# Reading an Arginine-Centred Epitope: Swaps in an Antibody Fv Against a Death-on-Curing Toxin

The most distinctive residue of this site is an arginine on an exposed helix, with a glutamate one turn before it and a greasy patch just beyond. A binder must satisfy a positive charge, a negative charge and an oily surface almost side by side. The target is a death-on-curing family toxin from a type II toxin-antitoxin system of Eubacteriales. Its sequence, which may be one domain of the protein, is:

Target: MINLTLEEVLLLHEKLLNITDGLAGTRDLGLLESALYGVLQGFGNEEAYPTPEQRAARLAFSITQNHPFLDGNKRTAMLVMLMTLRLNQVQIRYSQQELIRLGFSVADGSLGYEGILNWINHHKLQGSDG

The binder is an antibody Fv, with a heavy chain (HC) and a light chain (LC). Numbering is sequential along each chain.

Starting binder: VH: EVQLVESGGGLIQPGGSLRLSCAASGLTISDGDMSWVRQAPGKGLEWVSVIFDFGTTHYADSVKGRFTISRDNSKNTLYLQMNSLRAEDTAVYYCARLHGDEDSWGQGTLVTVSS VL: DIQMTQSPSSLSASVGDRVTITCQASQDNSNNLNWYQQKPGKAPKLLIYDTNNLQTGVPSRFSGSGSGTDFTFTISSLQPEDIATYYCQQGGPDSDTFGQGTRLEIK

The arginine is target R101, and the glutamate is target E98. In the starting model, HC D33 and LC D96 both formed salt bridges with R101, while HC F54 sat against L102, S105, L111 and W119. Each round tested swaps on the parent, the best design so far. Every structure and outcome described here was computed by a model; none was measured in the laboratory.

## Round 1: HC S30G + F52Y, LC N32R + D96W

In CDR-H1, S30 only grazed target H122, while F52 in CDR-H2 lay against R101. On the light chain, N32 in CDR-L1 rested on Q97, and D96 in CDR-L3 held its salt bridge with R101.

With S30G + F52Y and N32R + D96W, predicted binding weakened greatly, and the parent was kept. The model could not place this variant reliably, so there were no new contacts to read. One likely factor is that tryptophan cannot replace the negative charge of D96, but four swaps came together and none can be blamed alone.

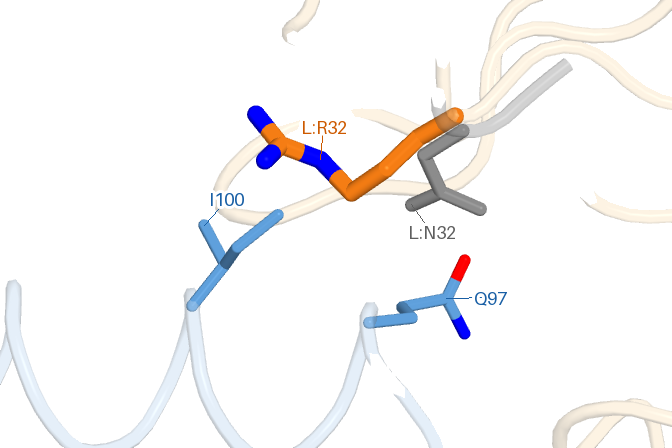
LC N32R laid onto the earlier design's pose, near target Q97 and I100, with the old side chain in gray, the new one in orange and the target's residues in blue. These views use one predicted model apiece and draw its polar contacts as dashes; the text goes by what most predictions agree on, which may be fewer bonds.

## Round 2: HC T56N + G100Y + D101Y, LC S30D

T56 in CDR-H2 brushed target S105 and S110. In CDR-H3, G100 had no steady contact and D101 formed a salt bridge with R93. LC S30, in CDR-L1, skimmed Q96 and I100.

With T56N + G100Y + D101Y and S30D, the overall complex was predicted to be more tightly bound, and all four swaps passed into the parent. N56 now hydrogen-bonded to S105 and S110, Y100 rested on S95, and Y101 lay against R93 in place of the salt bridge. D30 touched its neighbours as lightly as before. LC D96 gained a hydrogen bond to Q97, while the backbone bond from LC G91 to Q97 was lost. The broad tyrosine rings probably offered more contact surface, though the gain cannot be assigned to any one swap.

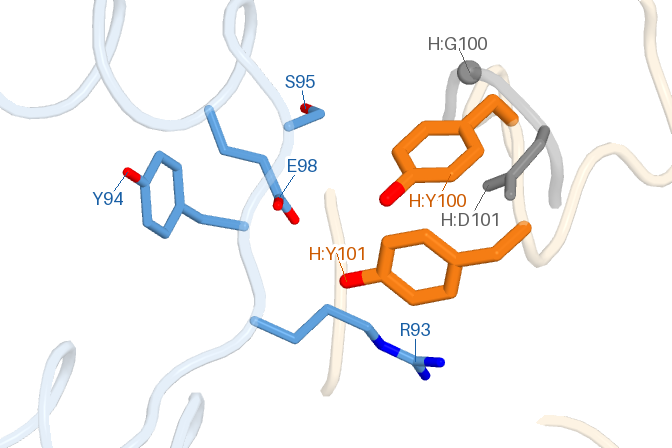
HC D101Y and G100Y, near target R93, Y94, S95 and E98.

## Round 3: HC D33S + N56Y, LC G92E + S95D

D33 paired with R101, and N56 hydrogen-bonded to S105 and S110. LC G92 and S95, both in CDR-L3, reached R101 through backbone hydrogen bonds.

What D33S + N56Y and G92E + S95D did, basically, was reduce predicted binding, and by a wide margin. The parent stood. The model gave no dependable placement, so the contacts cannot explain the drop. Serine's lack of charge opposite R101 may have contributed, but the four effects cannot be separated.

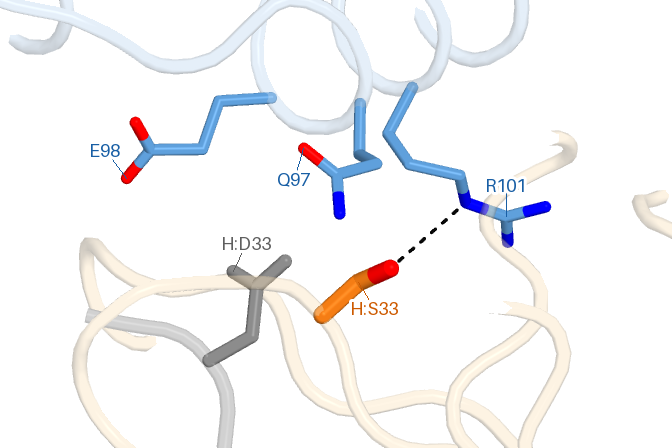
HC D33S, near target Q97, E98 and R101.

## Round 4: HC F54H + N56T + H99D

F54 filled the patch formed by L102, S105, L111 and W119. N56 held its hydrogen bonds to S105 and S110, and H99, in CDR-H3, both hydrogen-bonded to E98 and rested against it.

After F54H + N56T + H99D, the binder was predicted to show a large loss in affinity relative to the parent, which was retained. Again the pose was too uncertain to interpret. Histidine is more polar than phenylalanine and probably suits the oily patch less well, although the swaps were not tested apart.

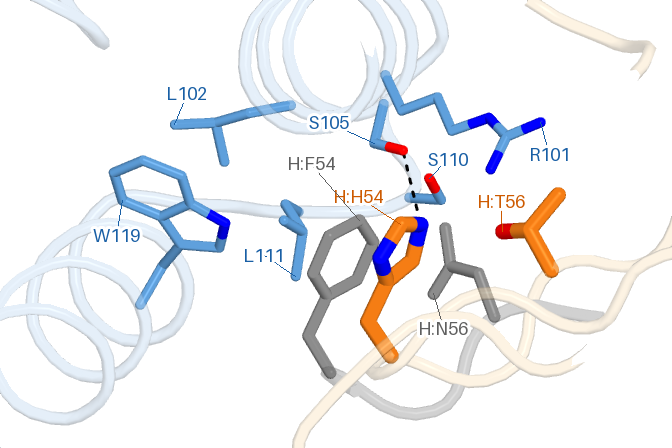
HC F54H and N56T, near target R101, L102, S105, S110, L111 and W119.

## Round 5: LC N32T

This single swap replaced N32, which rested on target Q97.

Predicted affinity for the N32T variant went up, and T32 joined the parent. The new side chain lay against Q96 instead. Elsewhere, HC Y101 now met E98 and LC D30 settled on I100, while LC P93 lost its contact with I100. Threonine is smaller and less polar than asparagine, which may have eased the fit, but the contacts only partly account for the gain.

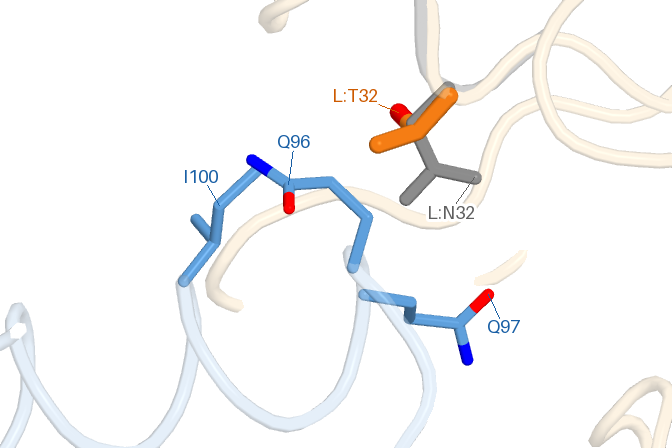
LC N32T, near target Q96, Q97 and I100.

## Round 6: HC D53N + Y101F, LC S95L

D53, in CDR-H2, hydrogen-bonded to target H123 despite sitting near the like-charged E98. Y101 lay against R93, Y94 and E98 and hydrogen-bonded to E98. LC S95 gave its backbone bond to R101.

The D53N + Y101F and S95L form of the binder was predicted to grip the target far less tightly, so the parent was unchanged. N53 merely skimmed W119, H122 and H123, F101 kept only R93, and L95 brushed R101 without the backbone bond. LC D30 also came away from I100. Phenylalanine has no hydroxyl, which fits the loss of the bond to E98; how much each swap cost is unresolved.

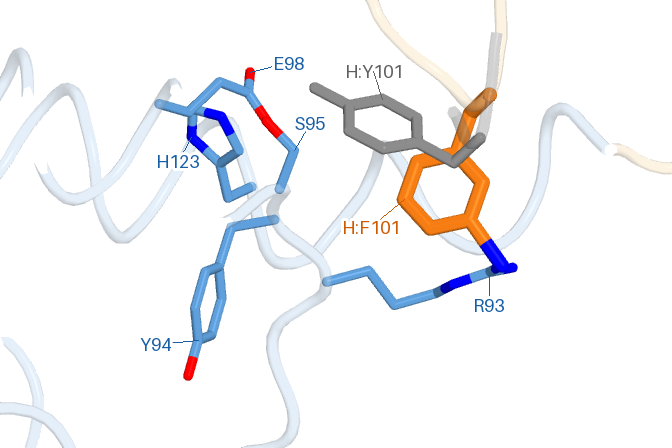
HC Y101F, near target R93, Y94, S95, E98 and H123.

## Round 7: HC D33Y

Tested alone, this swap replaced the aspartate that paired with target R101 and also sat near E98.

With D33Y, predicted binding weakened greatly, and D33 stayed in the parent. Y33 did make contact, lying against Q97, E98 and R101, and HC N56 picked up a hydrogen bond to S105. But D53 lost its bond to H123, and Y101 lost Y94. The likely reason is charge: a neutral tyrosine can cover R101 but cannot form a salt bridge with it.

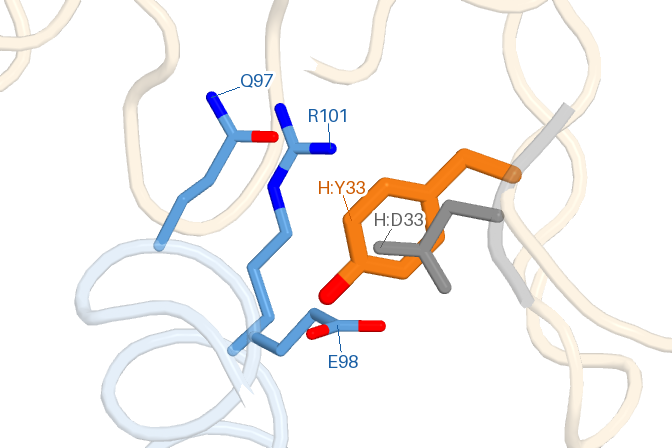
HC D33Y, near target Q97, E98 and R101.

## Round 8: HC D53Q

Here D53, with its hydrogen bond to target H123 and its uneasy closeness to E98, was replaced alone.

With D53Q, the overall complex was predicted to be far more loosely bound, and the parent kept its aspartate. Q53 grazed N118, W119, H122 and H123 without a steady bond. LC T32 reached Q97 and LC D50 hydrogen-bonded to the backbone of Q96, but HC Y101 lost both its bond to E98 and its packing there. Glutamine is longer and uncharged, so it is probably a poor stand-in for aspartate beside the histidines.

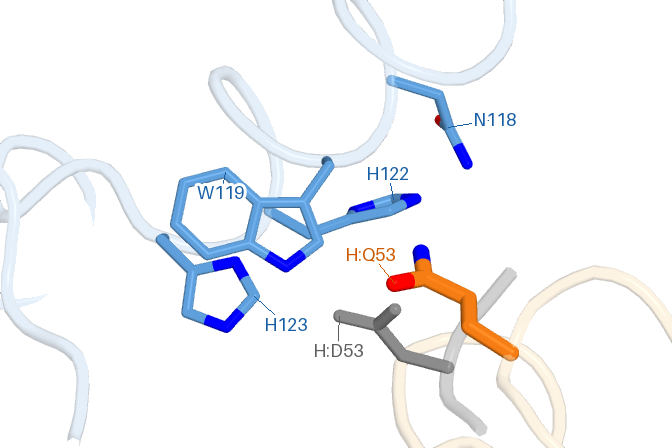
HC D53Q, near target N118, W119, H122 and H123.

## Round 9: HC H58Y + H99E + D103N

H58, in CDR-H2, had no steady contact, nor did D103 in CDR-H3. H99 hydrogen-bonded to target E98 and rested against it.

What H58Y + H99E + D103N did, basically, was boost predicted binding, and all three swaps entered the parent. E99 still lay against E98, now with like charges close together, but it hydrogen-bonded to S95. Y58 lightly touched F104, S105 and D108, while N103 remained without steady contact. HC N56 gained a bond to S105, and LC D96 lost its bond to Q97. The new bond to S95 may have offset the charge clash, but the credit belongs to the group.

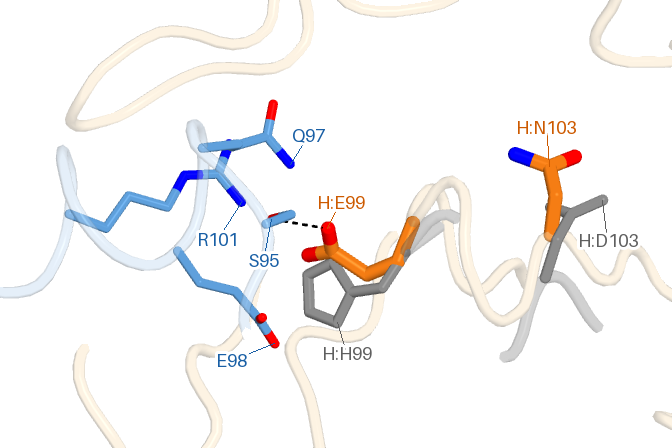
HC H99E and D103N, near target S95, Q97, E98 and R101.

## Round 10: HC S30R + F52R + Y101R, LC P93V

S30 skimmed target H122, F52 lay on R101, and Y101 served R93, Y94 and E98. LC P93, in CDR-L3, rested on I100 and F104.

After S30R + F52R + Y101R and P93V, the binder was predicted to show a large loss in affinity relative to the parent, which remained in place. The binder's R52 still touched the target's R101, but with like charges close. The binder's own R101 only brushed R93 and H123, R30 brushed N118, and LC V93 kept F104 alone. HC Y100 gained contacts with R93 and Y94, yet D53 lost its bond to H123 and F54 lost L102. Adding positive charge beside target arginines probably hurt, though the swaps were made together.

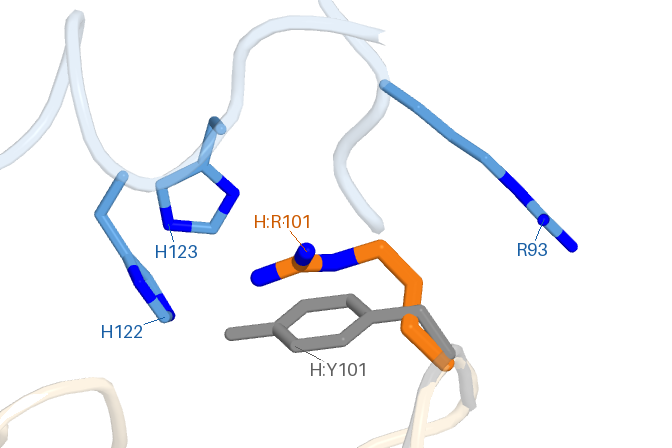
HC Y101R, with the old binder laid onto the new pose, near target R93, H122 and H123.

## Round 11: HC F54L

This swap tested F54 by itself, against the patch of L102, S105, L111 and W119.

Predicted affinity for the F54L variant went down sharply, and phenylalanine was kept. L54 met L111, N118 and W119 but lost L102 and S105. LC N29 and the backbone of LC G92 gained bonds to Q97, whereas HC N56 lost its bond to S105 and LC D30 its salt bridge with R75. Leucine is greasy too, so the likely shortfall is its smaller, non-aromatic side chain.

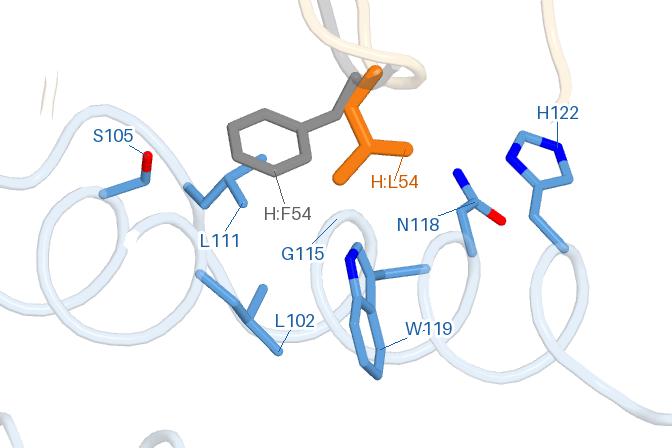
HC F54L, near target L102, S105, L111, G115, N118, W119 and H122.

## Round 12: HC S30T

S30 sat at the rim, grazing target H122.

The S30T form of the binder was predicted to grip the target just as tightly, and the parent kept serine. T30 grazed H122 in the same way; the one loss was LC D50's contact with Q96. One added methyl group at so light a contact probably changes little.

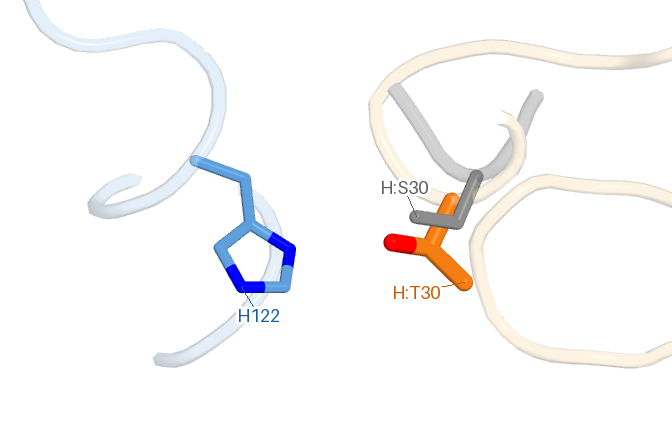
HC S30T, near target H122.

## Round 13: HC G32N + F52L + Y101A, LC G91E

G32, in CDR-H1, brushed target E98; F52 lay on R101; Y101 covered R93, Y94 and E98. LC G91, in CDR-L3, skimmed Q97.

With G32N + F52L + Y101A and G91E, predicted binding weakened greatly, leaving the parent as it was. No trustworthy placement emerged. Alanine is too small to replace tyrosine's broad contact, a plausible part of the loss, but not a proven one.

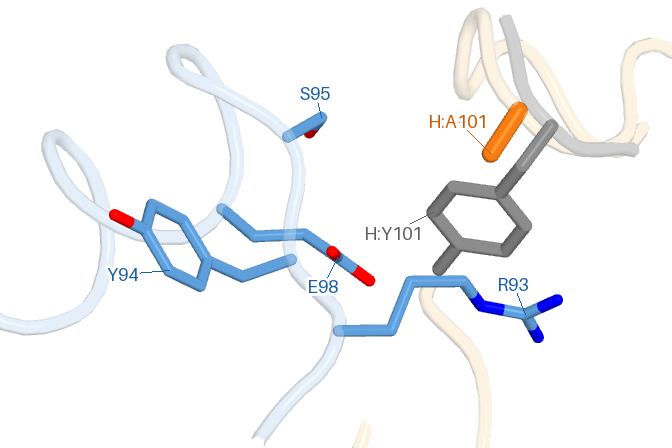
HC Y101A laid onto the earlier design's pose, near target R93, Y94, S95 and E98.

## Round 14: HC F54L + Y101F, LC D30F + S95G

F54 and Y101 held the contacts already described. LC D30 paired with target R75 and rested on I100, and LC S95 gave its backbone bond to R101.

With F54L + Y101F and D30F + S95G, the overall complex was predicted to be far more loosely bound, and the parent survived. The pose was again unreliable. F54L had already been costly alone, so it probably contributed; D30F also removed the charge facing R75.

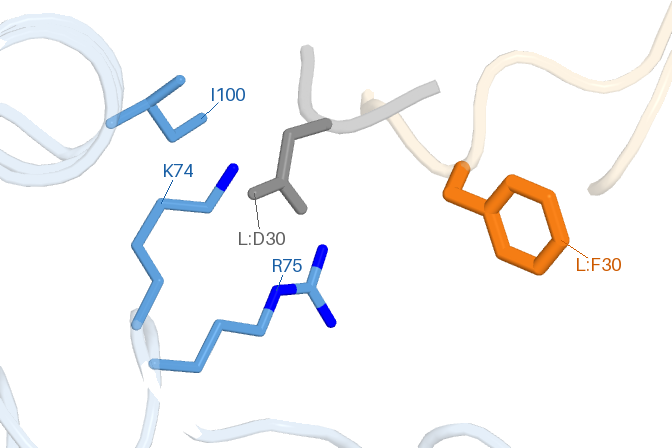
LC D30F laid onto the earlier design's pose, near target K74, R75 and I100.

## The Final Design

The best design was therefore the parent from round 9. It carried HC T56N, H58Y, H99E, G100Y, D101Y and D103N, with LC S30D and N32T, and was predicted to bind far better than the start.

Final binder: VH: EVQLVESGGGLIQPGGSLRLSCAASGLTISDGDMSWVRQAPGKGLEWVSVIFDFGNTYYADSVKGRFTISRDNSKNTLYLQMNSLRAEDTAVYYCARLEYYENSWGQGTLVTVSS VL: DIQMTQSPSSLSASVGDRVTITCQASQDNDNTLNWYQQKPGKAPKLLIYDTNNLQTGVPSRFSGSGSGTDFTFTISSLQPEDIATYYCQQGGPDSDTFGQGTRLEIK

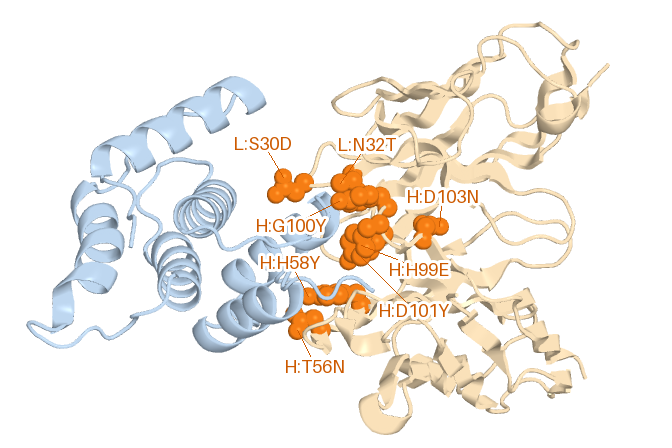
The whole final complex, with the target in pale blue, the binder in pale orange and the side chains that differ from the start as orange spheres.

## What This Target Wants from a Binder

The clearest lessons come from swaps made alone. The predictions favor aspartate at HC 33, where its charge meets target R101, and aspartate at HC 53, beside H123. They favor phenylalanine at HC 54, against L102, S105, L111 and W119; even leucine was costly there. Threonine at LC 32 was preferred to asparagine, while HC 30 tolerated serine or threonine equally.

Other lessons are less certain because the swaps came in groups. Tyrosine at HC 101 arrived with a gain, and every group that replaced it lost ground, which favors an aromatic ring with a hydroxyl near R93, Y94 and E98. Groups altering HC F52 or LC S95 also fared badly, so both are best left alone. At HC 99, glutamate came with a gain and aspartate with a loss, so negative charge near E98 is not ruled out. Asparagine at HC 56 and aspartate at LC 30 suit their polar and charged neighbours.

What to avoid, on these predictions, is losing the acidic residues that face R101 and H123, shrinking the aromatic contact at HC 54, or placing positive charge against the target's arginines.